# Designing a minibinder for a ribbon-helix-helix protein

The target is a ribbon-helix-helix domain-containing protein from Kiloniella spongiae.

Target sequence: MSTLVNRNITLKGRRTSLRLEPDMWEALFEICVRENCPIGELCTQIDEAKEDSSLTAAIRVYILIYFRNAATSDQPRGVETFLGEAI

Starting binder: DNEKEYILYAYDLDGNFISKMLVLVDEKKNTFRSKGYKEVKMSDVKKDGDWISAKYDEDSIIKLKRIQ

The predicted pose of the binder on its target:
């Protein structure tokens, strides 16, 4: 079972505590770098666009959709890139 | 015009590790980016040998190490 990591993020000028898996934190930060968007701003946008989910659930879905879209945009998928050396 | 490869290490304000990624750094402009993406401006930049330290956002700092 993956351990959740608690980190404080500034959302809309307020500190908010979020709990995500380590790999999710890493993925989220990578998106922030790629999109030139501070993590607090990105999470605020996700929070504003979510409907019936918790913020952390919405973040996990956003991360999934982001990297699925990146993979279909002619970018190598991360896992397959690491494991695809045989070809 | 002269970007160099660095490993970016991200930390929260308490010093806990968040993420590591390969980035391109323009040392003249103090910017970094993932390959294929737009540059990000660094603030509060401090350089020490092969290391660059900077503030990333309100909740994190970054340290970058040049790859030779």
């Amino acid at each position: 079972m993956s351990t959740l990591v608690n980190r404080n993020i500034t959302l809309k000028g307020r500190r908010t505590s979020l709990r995500l898996e380590p790999d999710m934190w890493e993925a989220l930060f990578e998106i922030c770098v790629r999109e030139n968007c501070p993590i607090g701003e990105l999470c605020t946008q996700i929070d504003e666009a979510k409907e019936d989910s918790s913020l952390t659930a919405a973040i996990r879905v956003y991360i999934l959709i982001y990297f699925r879209n990146a993979a279909t945009s002619d970018q190598p998928r991360g896992v397959e890139t690491f494991l695809g050396e045989a070809i | 015009d002269n970007e160099k490869e660095y490993i970016l290490y991200a930390y929260d304000l308490d010093g806990n590790f968040i993420s590591k990624m390969l980035v391109l750094v323009d040392e003249k402009k103090n910017t970094f980016r993932s390959k294929g993406y737009k540059e990000v401006k660094m603030s509060d930049v401090k350089k020490d040998g092969d290391w660059i330290s900077a503030k990333y956002d309100e909740d994190s700092i970054i340290k970058l190490k040049r790859i030779q």

Every structure and every change in binding described here comes from computation, not from measurement.

## 1. S19I and Y37D

What happens when the binder takes S19I in its second strand and Y37D in a loop?

Result: The modelled interface deteriorates sharply, and the starting design remains the running best. Binder Ser19 originally rests against the target's helical Glu26 and Phe29, while Tyr37 lies along target Arg34 and hydrogen-bonds to it. The mutant cannot be placed reliably. A branched isoleucine may crowd the helix, or a short aspartate may fail to replace the ring.

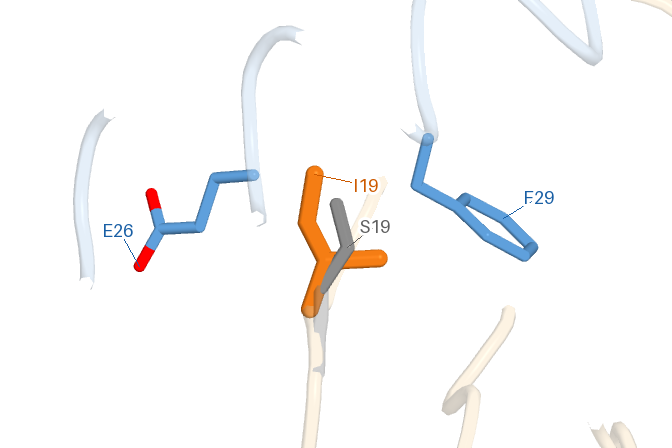
S19I beside target Glu26 and Phe29, with the old side chain gray, the new one orange and target residues blue. Only one of the repeated predictions is pictured each time, with dashes for its possible hydrogen bonds; a bond that most other predictions lack is treated as absent in the text.

## 2. S19R

How does the binder fare with a long, positive side chain, S19R?

Result: The modelled interface is essentially unchanged, and the mutation is not kept. Arg19 retains serine's contacts, hydrogen-bonds to the backbone of target Glu26 and forms a salt bridge with Glu30. Meanwhile, binder Ile18 loses target Arg7 and Met21 loses Glu30, so gains and losses may cancel.

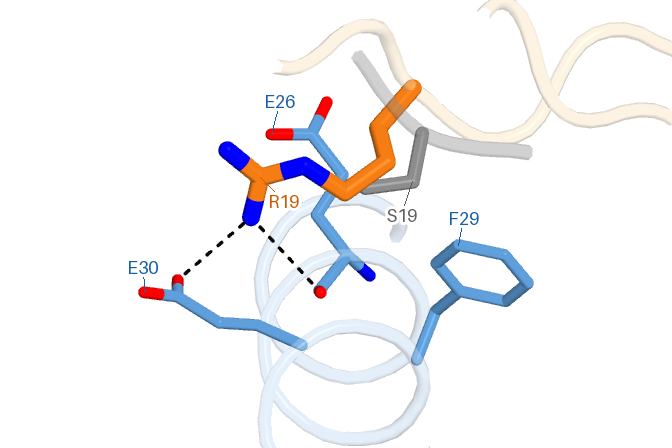
S19R with target Glu26, Phe29 and Glu30.

## 3. A10R and S19P

What follows from A10R and S19P, in the binder's first and second strands?

Result: This pair makes the modelled interface deteriorate greatly and is dropped. Both original residues touch target Phe29, but the mutant has no dependable placement. Arginine brings bulk and charge to an aromatic surface, and proline lacks the backbone hydrogen that strands use for pairing. Either could be responsible.

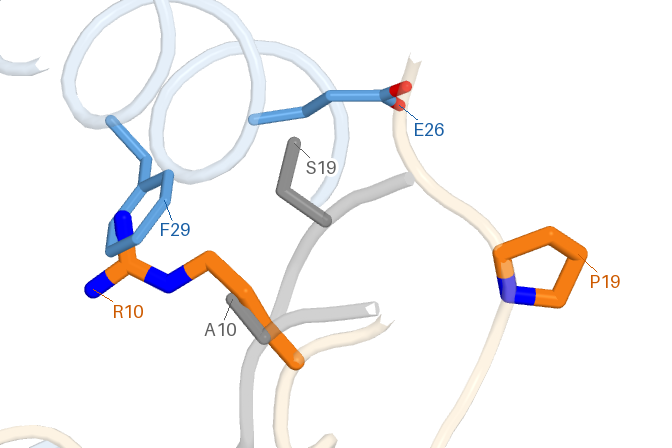
A10R and S19P, laid onto the earlier design's pose, with target Glu26 and Phe29.

## 4. F17Y and S19A

What if the binder gains a hydroxyl in a loop, F17Y, and gives one up in a strand, S19A?

Result: The modelled interface improves greatly, and this mutant becomes the running best. Binder Phe17 makes a backbone hydrogen bond to target Arg7, whereas Tyr17 only grazes Glu26. Ala19 meets Glu26 and Phe29 just as serine does. The contacts do not explain the gain, and neither mutation can be credited alone.

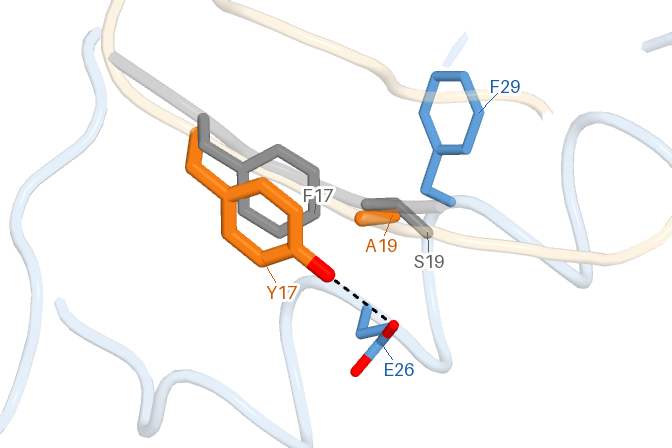
S19A and F17Y with target Glu26 and Phe29.

## 5. M21W and E58S

How do a larger strand residue, M21W, and a smaller loop residue, E58S, affect the binder?

Result: The modelled interface deteriorates severely, so both are discarded. In the running best, binder Met21 lies across target Phe29, Glu30 and Val33, and Glu58 hydrogen-bonds to Thr10. The mutant's position is uncertain. Rigid tryptophan may not fit where flexible methionine does, though shortening Glu58 could also matter.

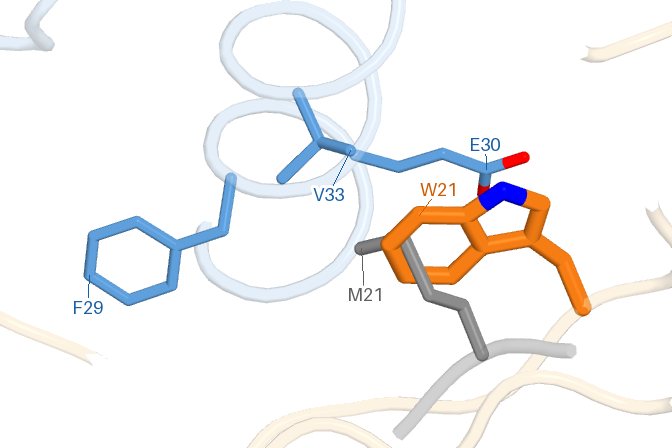
M21W with target Phe29, Glu30 and Val33.

## 6. E58T and D59N

What comes of making two acidic binder loop residues neutral, with E58T and D59N?

Result: The modelled interface deteriorates, and the acids stay. Binder Glu58 and Asp59 both hydrogen-bond to target Thr10, and Asp59 also touches Ile9 and forms a salt bridge with Arg15. In the mutant, Thr58 has no lasting partner and Asn59 lies against Ile39 instead. Losing this hold on the target's strands is the likely cost.

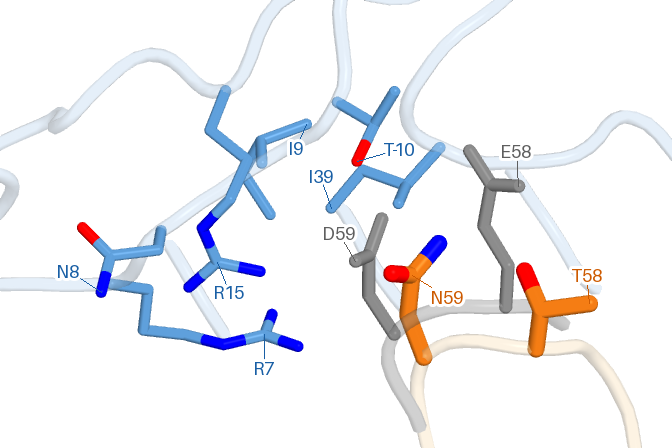
D59N and E58T with target Arg7, Asn8, Ile9, Thr10, Arg15 and Ile39.

## 7. L8Y

What does an aromatic ring do in the binder's first strand, with L8Y?

Result: On its own, this mutation makes the modelled interface deteriorate sharply, and it is rejected. Binder Leu8 sits against target Phe29, while the tyrosine mutant finds no reliable position on the target. The space probably suits a compact, nonpolar side chain better than a longer ring with a polar tip.

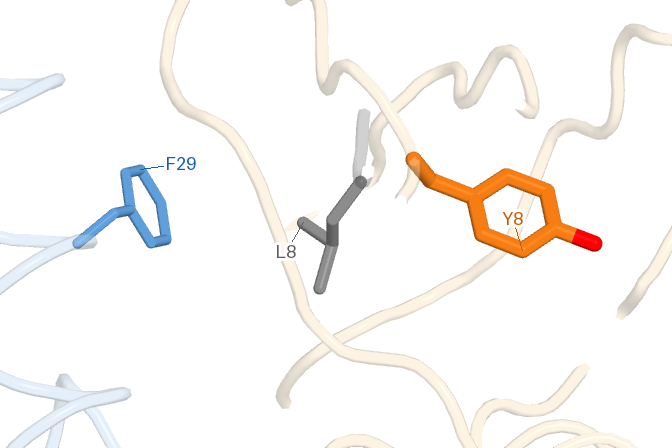
L8Y with target Phe29.

## 8. Y56R

How does Y56R, in the binder's fifth strand, play out?

Result: The modelled interface deteriorates greatly, and tyrosine is retained. Binder Tyr56 covers target Phe29, Cys32 and Val33 and hydrogen-bonds to the helix backbone. Arg56 still touches Cys32 and Val33, but leaves Phe29 and bonds to the backbone of Cys37 instead. A flexible, charged chain seems a poor substitute for a ring on this nonpolar patch.

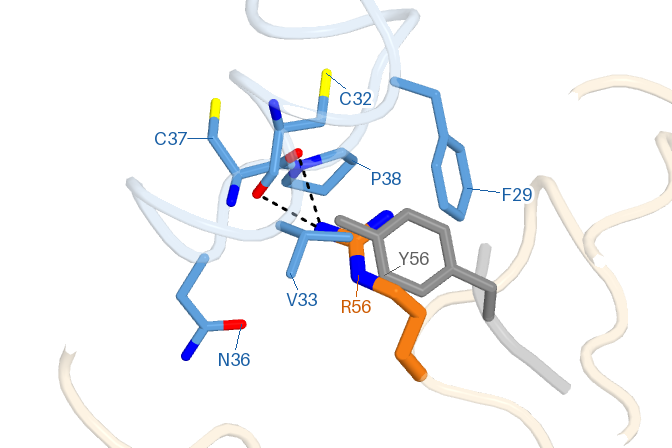
Y56R with target Phe29, Cys32, Val33, Asn36, Cys37 and Pro38.

## 9. S60T

What difference does one methyl group make in the binder's sixth strand, with S60T?

Result: The modelled interface improves, giving a new running best. Binder Ser60 only brushes target Arg7 and Phe29, whereas Thr60 hydrogen-bonds to the first and rests on the second. Binder Tyr56 also gains a bond to the backbone of target Cys37, although Ile18 leaves Phe29. Threonine plausibly suits this mixed site by offering both a hydroxyl and a little nonpolar bulk.

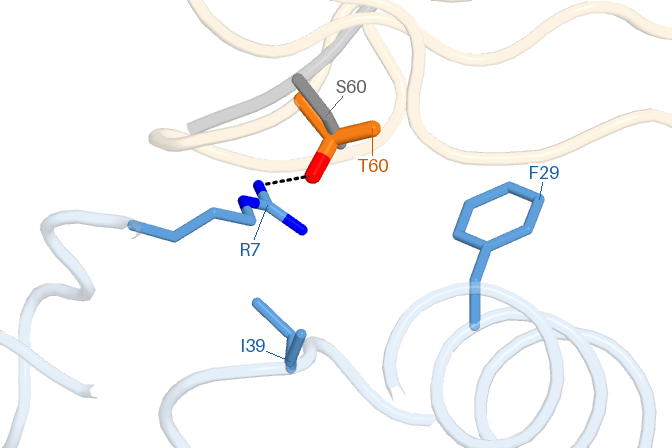
S60T with target Arg7, Phe29 and Ile39.

## 10. I18L and V40A

What happens when I18L moves a branch in the binder's second strand and V40A trims a loop residue?

Result: The modelled interface deteriorates sharply, and neither is carried forward. Binder Ile18 touches target Arg7 and Trp25, but Leu18 reaches only Arg7. Val40 leans on target Asn36, which Ala40 scarcely meets. Both mutations reduce packing, so either or both may account for the loss.

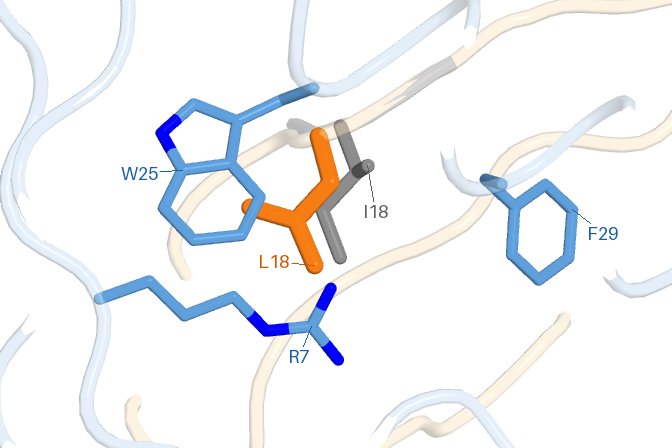
I18L with target Arg7, Trp25 and Phe29.

## 11. V40M and T60F

And if two binder side chains grow, with V40M and T60F?

Result: The modelled interface deteriorates greatly, leaving the running best in place. Binder Met40 adds target Val33 to the existing Asn36 contact. Phe60 keeps Phe29 and reaches Ile39, but gives up threonine's hydrogen bond to Arg7, whose binder partners rearrange. The extra bulk may strain the fit, though the two effects cannot be separated.

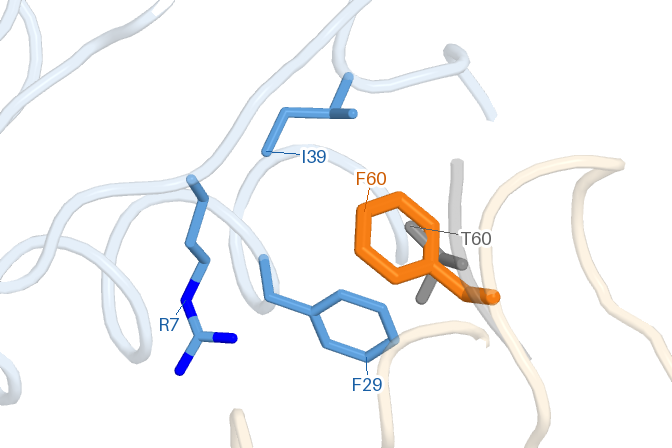
T60F with target Arg7, Phe29 and Ile39.

## 12. A19S and V40L

What is the effect of restoring the binder's serine, A19S, alongside V40L?

Result: Here the modelled interface deteriorates, and the pair is set aside. Binder Ser19 meets target Glu26 and Phe29 as alanine does, and Leu40 meets Asn36 as valine does. The contacts offer no explanation. A preference for alanine over serine would agree with mutant 4, but each comparison includes a second mutation.

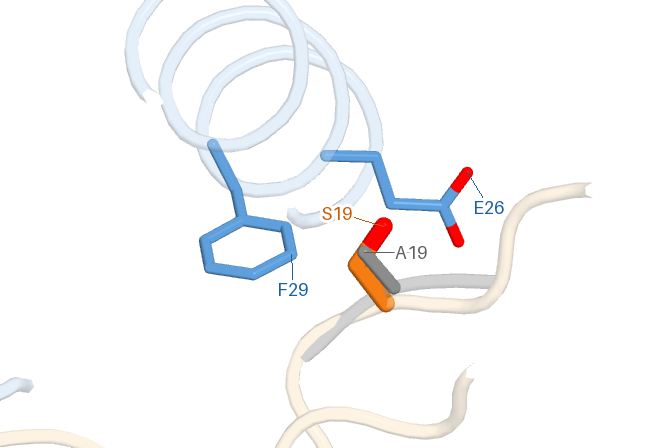
A19S with target Glu26 and Phe29.

## 13. Y56H

How does a smaller ring serve the binder, with Y56H?

Result: The modelled interface holds about steady, and the running best keeps tyrosine. Binder His56 stays against target Phe29 and Cys32 but loses Val33 and the hydrogen bonds to the target backbone, while binder Ile62 picks up Phe29. Compared with the arginine mutant, this suggests that a ring against Phe29 matters more than those bonds.

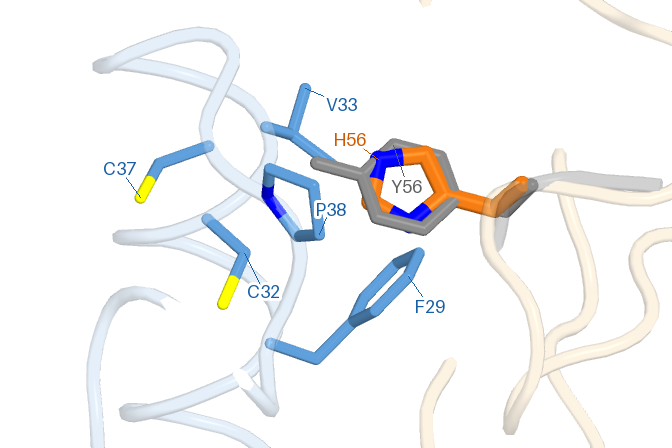
Y56H with target Phe29, Cys32, Val33, Cys37 and Pro38.

## 14. A19R and S34R

What do two binder arginines do together, A19R in the second strand and S34R in a loop?

Result: The modelled interface improves, and this mutant takes over as the running best. Binder Arg19 keeps alanine's contacts and adds a hydrogen bond to the backbone of target Glu26 and a salt bridge with Glu30. Binder Arg34 also pairs with Glu30, whereas serine only skims target Val33 and Arg34. Elsewhere, target Arg7 trades bonds with binder Asp59 and Thr60 for bonds with Asp12 and Tyr17.

Positive charge around Glu30 is a plausible cause. Arg19 alone is neutral in mutant 2, which hints that the binder's Arg34 contributes, but the background there differs.

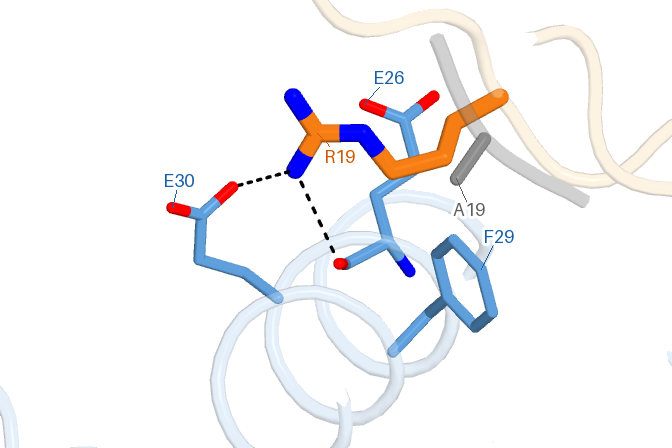
A19R with target Glu26, Phe29 and Glu30.

## 15. A10F and Y17L

What if the binder gains a ring with A10F and loses one with Y17L?

Result: The modelled interface deteriorates, and both mutations are dropped. Binder Phe10 extends alanine's contact with target Phe29 to Val33, but Leu8 and Met21 lose Phe29, and Ile18 shifts from Trp25 to Phe29. Leu17 lacks tyrosine's backbone hydrogen bond to target Arg7. The new ring may displace its neighbors, or the loop may sit less well.

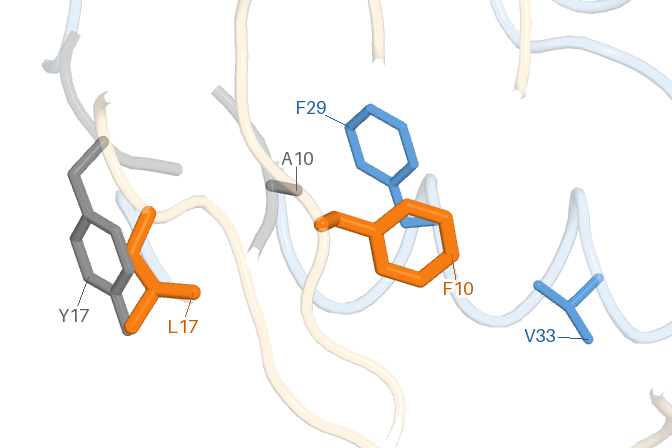
A10F and Y17L with target Phe29 and Val33.

## 16. R19N and Y56I

How does the binder respond to R19N and Y56I, both facing target Phe29?

Result: A large deterioration of the modelled interface follows, and neither is kept. Binder Asn19 preserves the Glu26 and Phe29 contacts but loses the salt bridge with target Glu30. Ile56 touches only Phe29, giving up Cys32, Val33 and the backbone hydrogen bonds. Since histidine is tolerated without those bonds, the missing ring or the lost charge is the likelier cause.

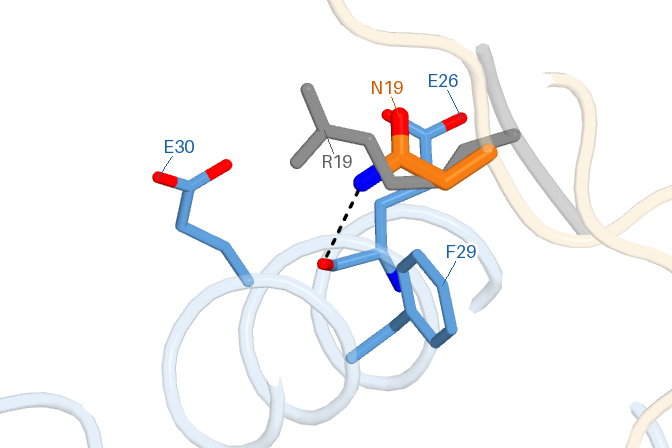
R19N with target Glu26, Phe29 and Glu30.

## 17. Y37W and D57F

What comes of Y37W in a binder loop and D57F in the fifth strand?

Result: The modelled interface deteriorates sharply, and the running best stands. Binder Trp37 still lies along target Arg34 but no longer hydrogen-bonds to it. Phe57 spreads over target Asn36, Cys37 and Pro38, losing aspartate's bond to the Ile39 backbone. The whole binder shifts, pulling Ile18 off target Trp25 and Asp59 off Ile9. The lost polar bonds may help to hold it in position.

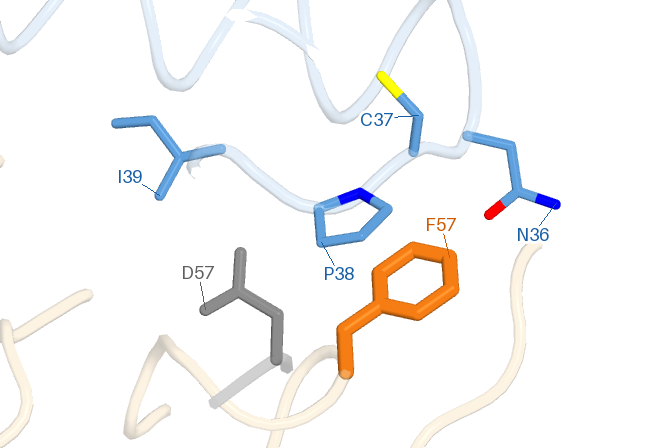
D57F with target Asn36, Cys37, Pro38 and Ile39.

## What this target wants from a binder

The best design overall is mutant 14, which differs from the start by F17Y, S19R, S34R and S60T. Its modelled interface is greatly improved and confidently predicted.

Final binder: DNEKEYILYAYDLDGNYIRKMLVLVDEKKNTFRRKGYKEVKMSDVKKDGDWISAKYDEDTIIKLKRIQ

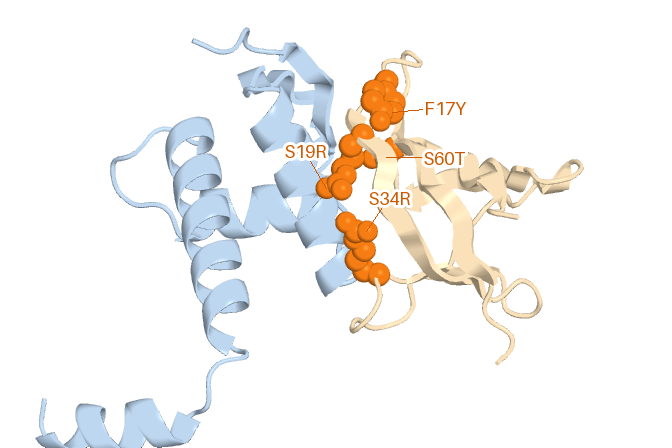
The whole final complex, with the target pale blue, the binder pale orange and side chains that differ from the start as orange spheres.

The predictions favor a close fit around target Phe29 and Val33. Single mutations give the firmest guidance: leucine over tyrosine at binder position 8, tyrosine or histidine over arginine at 56, and threonine over serine at 60. Evidence from paired mutations also supports small Ala10, flexible Met21 and branched Ile18, which reaches target Trp25.

Around this center, the predictions favor matching polar groups, though none is shown to help in isolation. Binder Arg19 and Arg34 face target Glu30, Asp12 and the Tyr17 backbone meet Arg7, and Asp59 holds Thr10 and Arg15. Binder Tyr37 bonds to target Arg34, Asp57 bonds to the Ile39 backbone, and Val40 rests on Asn36.

The predictions argue against crowding target Phe29 with new large side chains, placing proline in the binder's second strand, neutralizing its acidic loop at 58 and 59, or trading its polar anchors for nonpolar bulk.